# What Strengthens a Minibinder Against ImmA/IrrE Metallo-endopeptidase?

The target is an ImmA/IrrE family metallo-endopeptidase from Apilactobacillus.

Target sequence: MYNDILKDLLNYAFDHGIGIETVHANMNTPCLVLNNKKLIVLNLNWNKSQIPFALSHEIAHIINEDDIQLYRSNSCNYKLSFEYNANFRALNILIPIYLKKCEYTMDNISPLMDQLKIPNSLINETKQITSKYIQKDC

Starting binder, the first working design: NSNLPLTVYLPGPLTKEQVEELKRIAKKILRRLKKEELGDEVDFDEVDREVDKAIEEAVEALKQ

Folding the sequences together gives this model.
Amino acid sequence: MYNDILKDLLNYAFDHGIGIETVHANMNTPCLVLNNKKLIVLNLNWNKSQIPFALSHEIAHIINEDDIQLYRSNSCNYKLSFEYNANFRALNILIPIYLKKCEYTMDNISPLMDQLKIPNSLINETKQITSKYIQKDC
Amino acid sequence: NSNLPLTVYLPGPLTKEQVEELKRIAKKILRRLKKEELGDEVDFDEVDREVDKAIEEAVEALKQ
């Protein structure tokens, strides 16, 4: 399950022109984003319990063009705005991937958040976005 | 010569050892990519300096 979600997330990145280089580094070494190269260096030894949401968050920064700061347009958002927009897009990337792979019960969002490693501070956004994708087909 | 500025995002505060490991990883990858792009015109010392600068700037920005 976790590896299937990671595979779909890597395919999503590839489909958006984002390069991923894999490395086997120290377990404490985080992933690295080379923004102007549209490249993510993924440490396969990094704590796997963080990767689904953390990786999608970095993918979202590249897609939102947060990494092209010279060209972020003159409507450039504050730092908090950038992080909120990246979190929101990350959820819109991950939640459909999870729903294709896993049975979702409307009574409990916790298994989804635990498996995707979504921070608890995003629980309301997670519920909103999950409801959006479920309601479209039902 | 393509002189796109190198920008690095870091996920949070890092130890000194983590910073040095990231520099080594980035240098290895970018030396390879620049060699593929530029062939014998690549200047590996310049690649290394750009990596060091980008990572140190990102580390310094996290202290703010």

The structures are computed, and each gain or loss in binding is a structure prediction model's score for the interface, not a laboratory measurement.

## 1. E21D

Would you say the E21D variant of the starting binder is a gain or a loss for binding?

Result: Seemingly neither; the prediction is a wash, and the working design stays as it is. Binder residue 21 sits in helix 1. Glu21 hydrogen-bonds through its side chain to the backbone of target Asn26 and to target Thr29, and packs against both residues. Asp21 keeps only the hydrogen bond to Thr29. Asp carries the same charge on a shorter side chain, which may be why the substitution is tolerated despite the lost contacts.

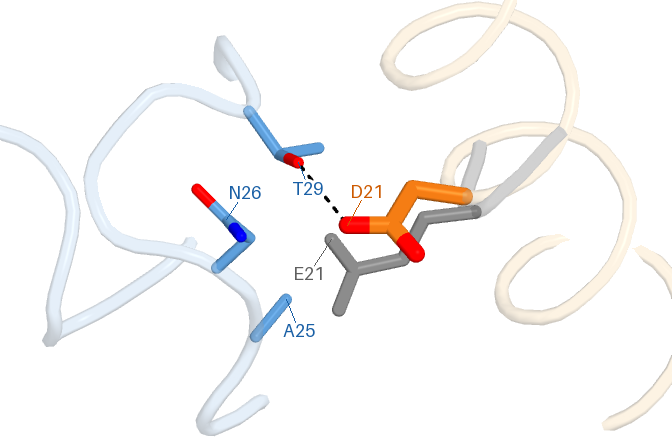
Close-up of E21D with target residues Ala25, Asn26 and Thr29; the old side chain is gray, the new one orange and the target blue. These views use one predicted model apiece and draw its polar contacts as dashes; the text follows the consensus of the predictions, so the two can differ.

## 2. T7S + E21N + L33M

Is T7S + E21N + L33M, made together in the working design, likely to strengthen binding?

Result: No, it is probably neutral, and the working design is kept. Before the change, Thr7, in a loop, packs on target Asn35; Glu21 makes the Asn26 and Thr29 contacts described above; and Leu33, in helix 1, only grazes target Glu21 and Leu39. The variant's pose is too uncertain to show what replaces these contacts, so the result can't be divided among the three substitutions.

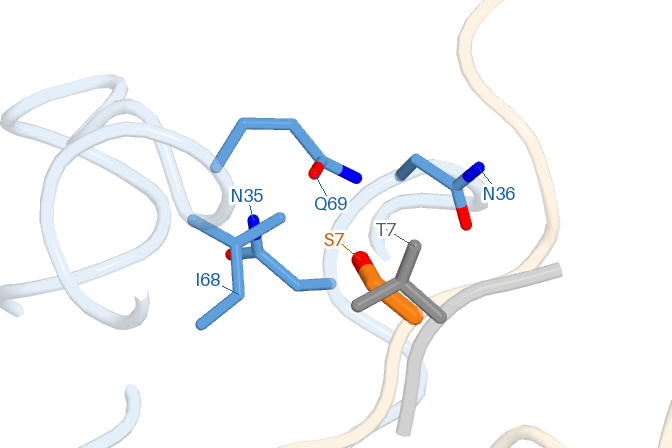
Close-up of T7S with target residues Asn35, Asn36, Ile68 and Gln69.

## 3. E21H

In short, what is the expected effect of E21H on binding?

Result: It is expected to diminish binding, so the working design stays. Glu21 offers target Asn26 and Thr29 a negatively charged side chain that hydrogen-bonds to both. His is a ring without that negative charge, and it probably can't stand in for Glu here. The predicted pose is not reliable enough to show where His21 goes.

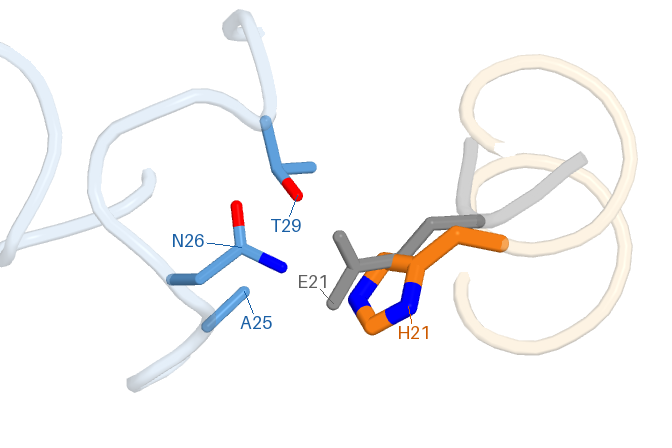
Close-up of E21H with target residues Ala25, Asn26 and Thr29.

## 4. Y9R

Is the Y9R variant worth pursuing for binding?

Result: Yes, it is predicted to bind better, and it becomes the working design. Residue 9 lies in the binder's short strand. Tyr9 makes only slight contact with target Val33 and Glu58. Arg9 pairs backbone to backbone with Val33, packs on Val33 and His61, and forms salt bridges with target Glu58 and Asp67. A positive side chain facing two acidic residues is the likely source of the gain.

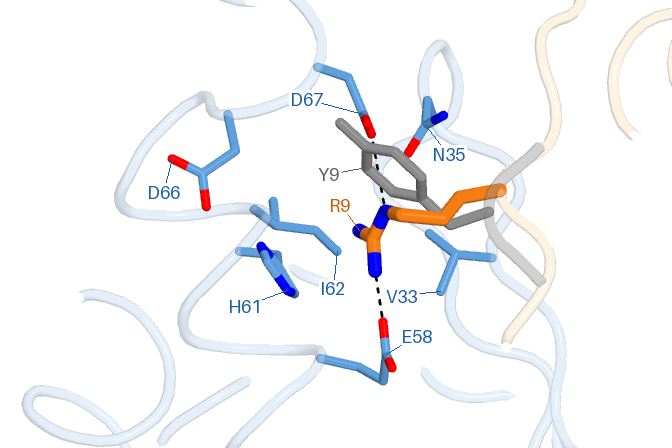
Close-up of Y9R with target residues Val33, Asn35, Glu58, His61, Ile62, Asp66 and Asp67.

## 5. T7I

With Arg9 in place, does the T7I variant look like a gain or a loss for binding?

Result: Seemingly a gain, by prediction, and Ile7 joins the working design. The backbone pairing between residue 7 and target Asn35 is present before and after. Ile7 adds packing on target Asn35, Asn36 and Ile68, plus a backbone hydrogen bond to Asn36. Nearby, Val8 gains a backbone hydrogen bond to Arg72, and Arg9 now packs on Asn35 and Ile68. The larger, greasier side chain probably suits Ile68 better than Thr does.

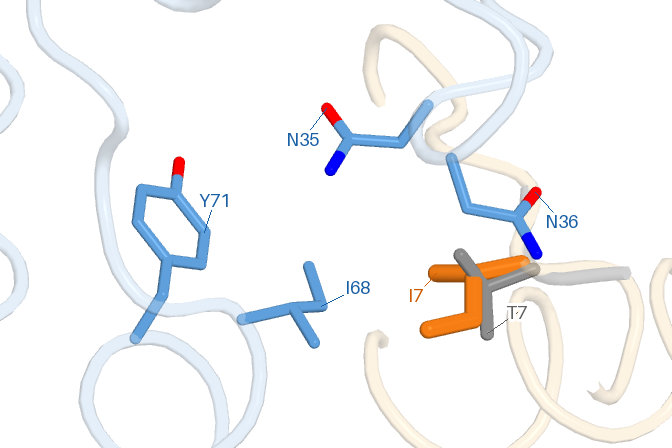
Close-up of T7I with target residues Asn35, Asn36, Ile68 and Tyr71.

## 6. S2P + P11S + L22P + L33I

Is S2P + P11S + L22P + L33I likely to strengthen binding?

Result: Yes, it is likely to, according to the model, and all four substitutions are carried forward. The clearest change is at loop residue 11. Pro11 packs on target Pro30, whereas Ser11 hydrogen-bonds to the backbone of Cys31 and packs on Cys31, Trp46 and Glu58. Ser can form a side-chain hydrogen bond that Pro can't, which may help. Pro22 keeps packing on Leu32 but loses Thr29, Ile33 makes only light contact, and Pro2 touches nothing. Elsewhere, binder Glu37 gains a salt bridge with target Lys37, while Gln18 loses its hydrogen bond to Asn28. The gain belongs to the group, not to any one member.

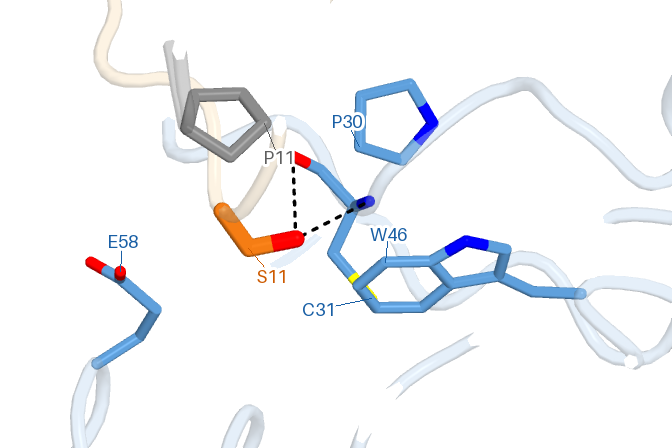
Close-up of P11S with target residues Pro30, Cys31, Trp46 and Glu58.

## 7. L4I + V8A + G12A + L14K

What is the expected effect of L4I + V8A + G12A + L14K on binding?

Result: It is expected to diminish binding, and by a large margin, so the working design is unchanged. Before the change, Val8 makes a backbone hydrogen bond to target Arg72, Leu4 lightly touches Asn36, and Gly12 and Leu14 lightly touch Pro30. The new pose is unreliable, and the contacts don't reveal which substitution does the harm.

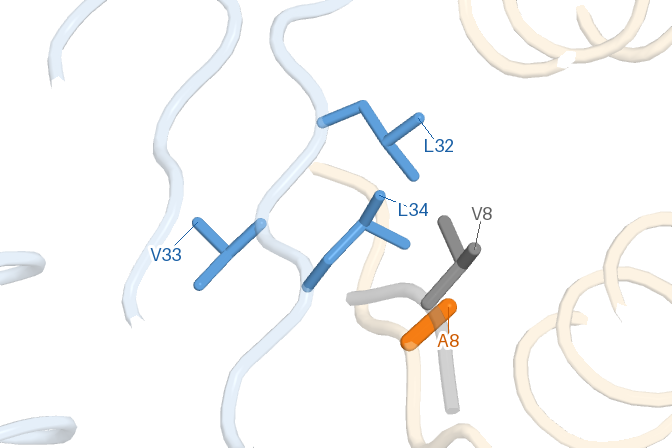
Close-up of V8A with target residues Leu32, Val33 and Leu34.

## 8. E21D + K53R

Is the E21D + K53R variant worth pursuing for binding?

Result: Yes, it is predicted to bind better, and both substitutions enter the working design. Asp21 keeps the hydrogen bonds to the Asn26 backbone and to Thr29, giving up only the packing on target Ala25. Residue 53, in helix 2, touches nothing on the target as Lys or as Arg. Ile33 gains packing on target Lys37. E21D alone looks neutral in the starting binder, so the altered surroundings or K53R may matter; the contacts don't settle it.

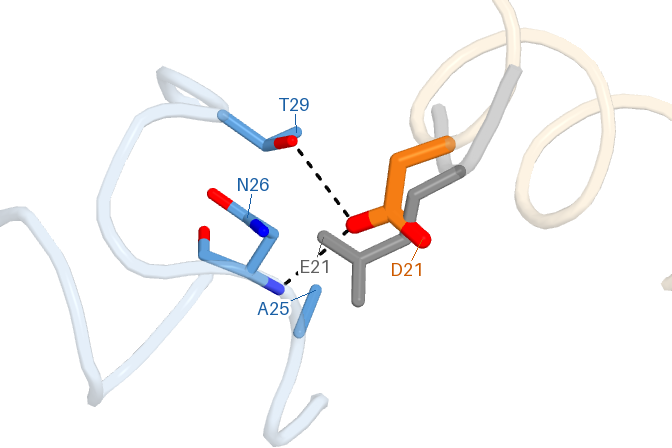
Close-up of E21D with target residues Ala25, Asn26 and Thr29.

## 9. L6Y + R9Y

Does the L6Y + R9Y variant look like a gain or a loss for binding?

Result: Seemingly a loss, and a large one by prediction; the working design stays. Arg9 has been forming salt bridges with target Glu58 and Asp67 and packing on Val33, His61 and Asp67. Tyr is uncharged and can't replace those salt bridges, a plausible cause. Leu6 only brushes Asn36, but its share of the loss can't be separated, and the new pose is unclear.

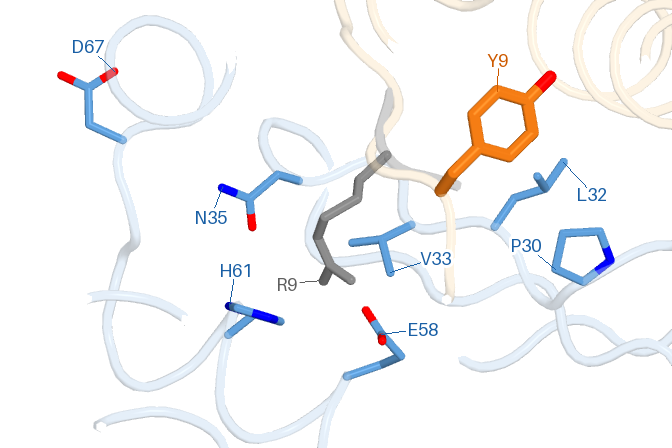
Close-up of R9Y with target residues Pro30, Leu32, Val33, Asn35, Glu58, His61 and Asp67.

## 10. I7H

Is I7H likely to strengthen binding?

Result: No, it probably weakens it, so Ile7 stays. His7 retains the backbone hydrogen bonds to target Asn35 and Asn36 and still packs on Asn35. It loses the packing on Ile68 and Tyr71, touching Asp67 instead. His is more polar than Ile, which probably makes it a poorer partner for this greasy patch.

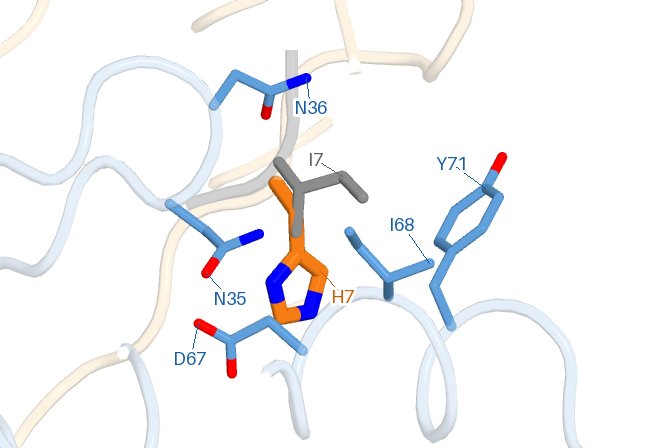
Close-up of I7H with target residues Asn35, Asn36, Asp67, Ile68 and Tyr71.

## 11. N1Q + R9V + I25W + R32Y

What is the expected effect of N1Q + R9V + I25W + R32Y on binding?

Result: It is expected to diminish binding severely, and the working design is retained. Two positive side chains disappear: Arg9, which pairs with target Glu58 and Asp67, and Arg32, which pairs with target Glu21. Losing those charges probably hurts. Ile25, which packs on Val23 and Leu32, also changes, while Asn1 barely meets Arg72. With four substitutions and no dependable pose, the blame can't be divided.

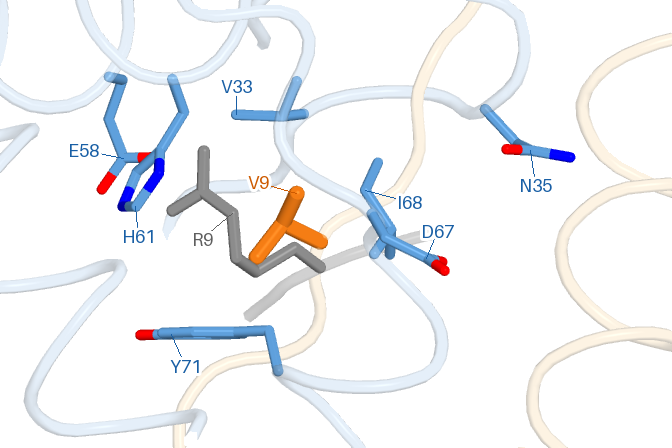
Close-up of R9V with target residues Val33, Asn35, Glu58, His61, Asp67, Ile68 and Tyr71.

## 12. I25L

Is the I25L variant worth pursuing for binding?

Result: No, it is predicted to bind worse, and Ile25 remains. Leu25 still packs on target Val23 and Leu32, as Ile25 does, but neighboring Pro22 loses its contact with Leu32. The two side chains are equal in size and differ in shape, so this part of helix 1 may be sensitive to fit.

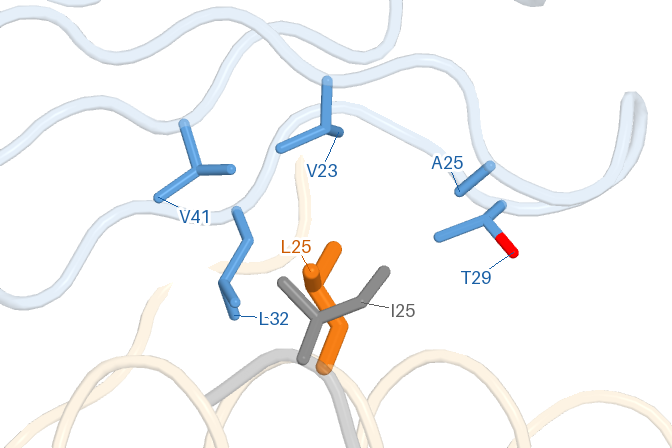
Close-up of I25L with target residues Val23, Ala25, Thr29, Leu32 and Val41.

## 13. Q18T

Does the Q18T variant look like a gain or a loss for binding?

Result: Seemingly a loss, and a large one in the model; Gln18 stays. Gln18, in a loop, only skims target Asn28, while Thr18 packs on Pro30. The damage appears next door: Ser11 loses its side-chain hydrogen bond to the Cys31 backbone and its packing on Cys31, and Pro22 trades Leu32 for Pro30. New contacts from Pro13 to Trp46 and from Asp21 to Thr29 don't seem to compensate. The shorter side chain may let the loop settle differently.

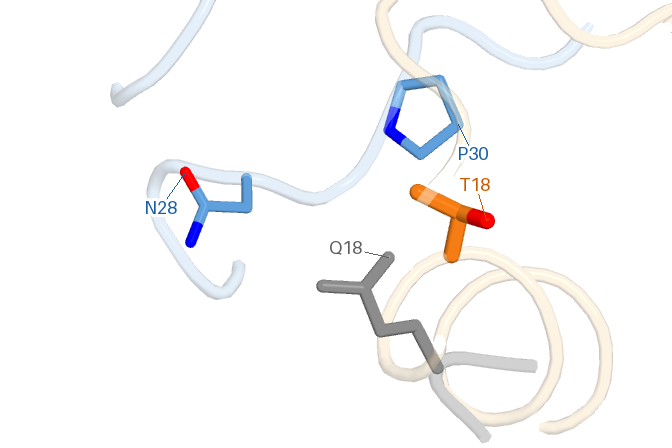
Close-up of Q18T with target residues Asn28 and Pro30.

## 14. L4F + L6F

Is L4F + L6F likely to strengthen binding?

Result: No, it probably weakens it greatly, and the working design holds. Leu4 makes a backbone hydrogen bond to target Asn36 and packs on Ile68 and Tyr71; Phe4 makes no steady contact. Phe6 touches Asn36 and Lys37 only lightly. In helix 1, Leu30 moves from Lys37 to Leu34, and Ile33 loses Lys37. The bulkier aromatic rings may not fit here, though the pair can't be separated.

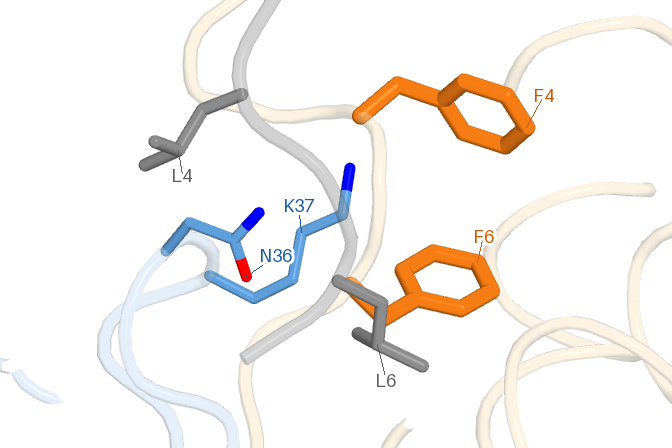
Close-up of L4F and L6F with target residues Asn36 and Lys37, the old binder laid onto the new pose.

## 15. K16P

What is the expected effect of K16P on binding?

Result: It is expected to have no effect, and the working design keeps Lys16. This loop residue makes no steady contact with the target as Lys or as Pro, which is consistent with the neutral prediction.

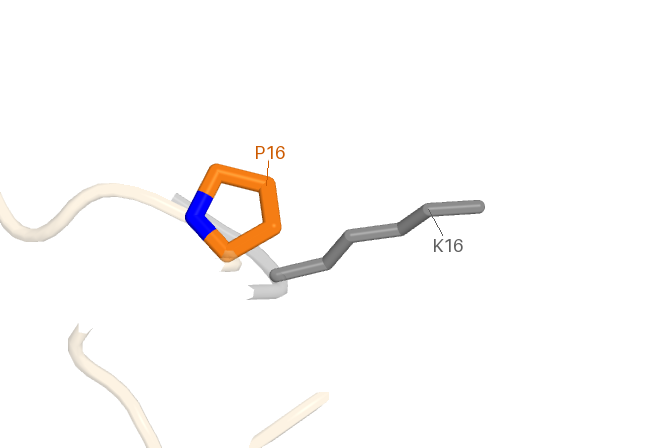
Close-up of K16P, where no target residue is close enough to be drawn.

## 16. Q18E + D21N + I29L + R32K

Is the Q18E + D21N + I29L + R32K variant worth pursuing for binding?

Result: No, it is predicted to bind far worse, and none of the four is kept. Asn21 holds on to Thr29 but loses its hydrogen bond to the Asn26 backbone. Leu29 only grazes target Glu21 and Val41, where Ile29 packs firmly. Lys32 makes no steady contact, so Arg32's salt bridge with target Glu21 is gone. Glu18 does pack on Asn28. The lost salt bridge is one plausible contributor among several.

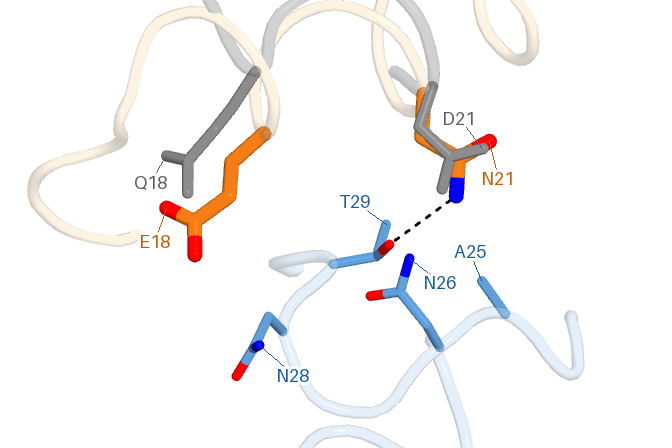
Close-up of D21N and Q18E with target residues Ala25, Asn26, Asn28 and Thr29.

## 17. L4G + L30M + E56D

Does the L4G + L30M + E56D variant look like a gain or a loss for binding?

Result: Seemingly a gain, by prediction, and all three substitutions are carried forward. Gly4 keeps the backbone hydrogen bond to target Asn36 while giving up the packing on Ile68 and Tyr71. Met30 packs on both Leu34 and Lys37, where Leu30 reaches only Lys37. Pro2 gains a backbone hydrogen bond to Lys37, Ile25 loses Leu32, and residue 56 touches nothing. Met's long, flexible side chain may help it span two neighbors, but the gain is shared.

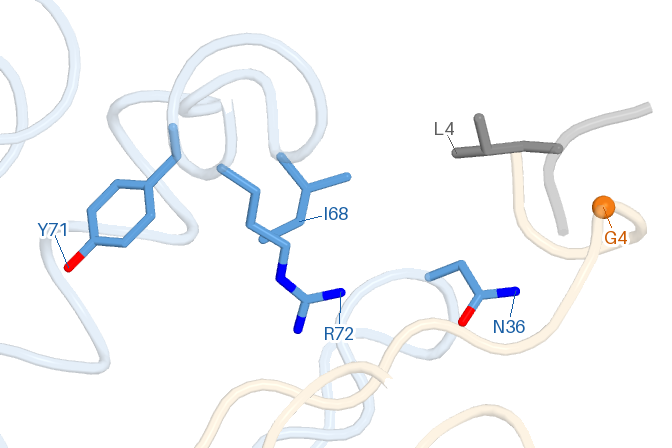
Close-up of L4G with target residues Asn36, Ile68, Tyr71 and Arg72.

## The best design and what this target wants

The last variant is the best overall, and is predicted to bind far better than the starting binder.

Final binder sequence: NPNGPLIVRLSGPLTKEQVEDPKRIAKKIMRRIKKEELGDEVDFDEVDREVDRAIDEAVEALKQ

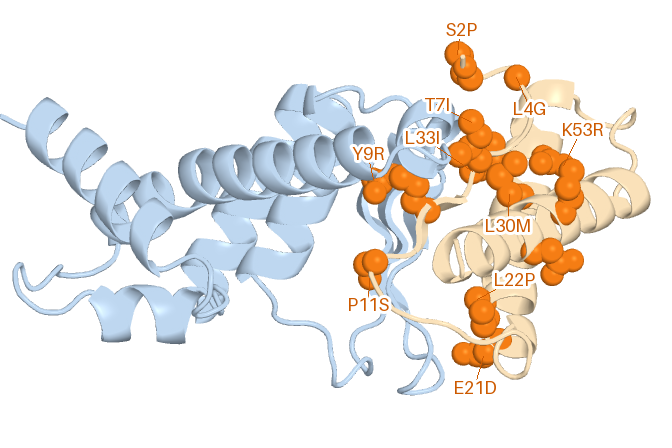
The whole final complex, with the target pale blue, the binder pale orange and the side chains that differ from the start shown as orange spheres.

The predictions favor a binder that meets the target with its first loop and strand and with one face of helix 1. Position 9 wants a long positive side chain for target Glu58: Arg gains over Tyr on its own, and the groups that remove it do badly. Position 7 wants a greasy side chain beside Ile68, since Ile beats Thr and His falls short. Ser11 looks useful near Cys31, although it arrives in a group.

On helix 1, position 21 favors a short acidic side chain facing Asn26 and Thr29. Glu is comparable in the starting binder, His is worse, and Asn has no success in mixed groups. Position 25 favors Ile over Leu. Keeping Ile29 and Arg32 seems wise, but they are tested only within groups. Gln18 is best left alone, despite its slight contact.

What to avoid, by the same predictions, is removing the charge at position 9, placing polar His at position 7, or crowding positions 4 and 6 with aromatic rings, though that last warning rests on paired changes. Position 4 appears to need its backbone contact more than a large side chain. Position 16, away from the interface, offers little to gain.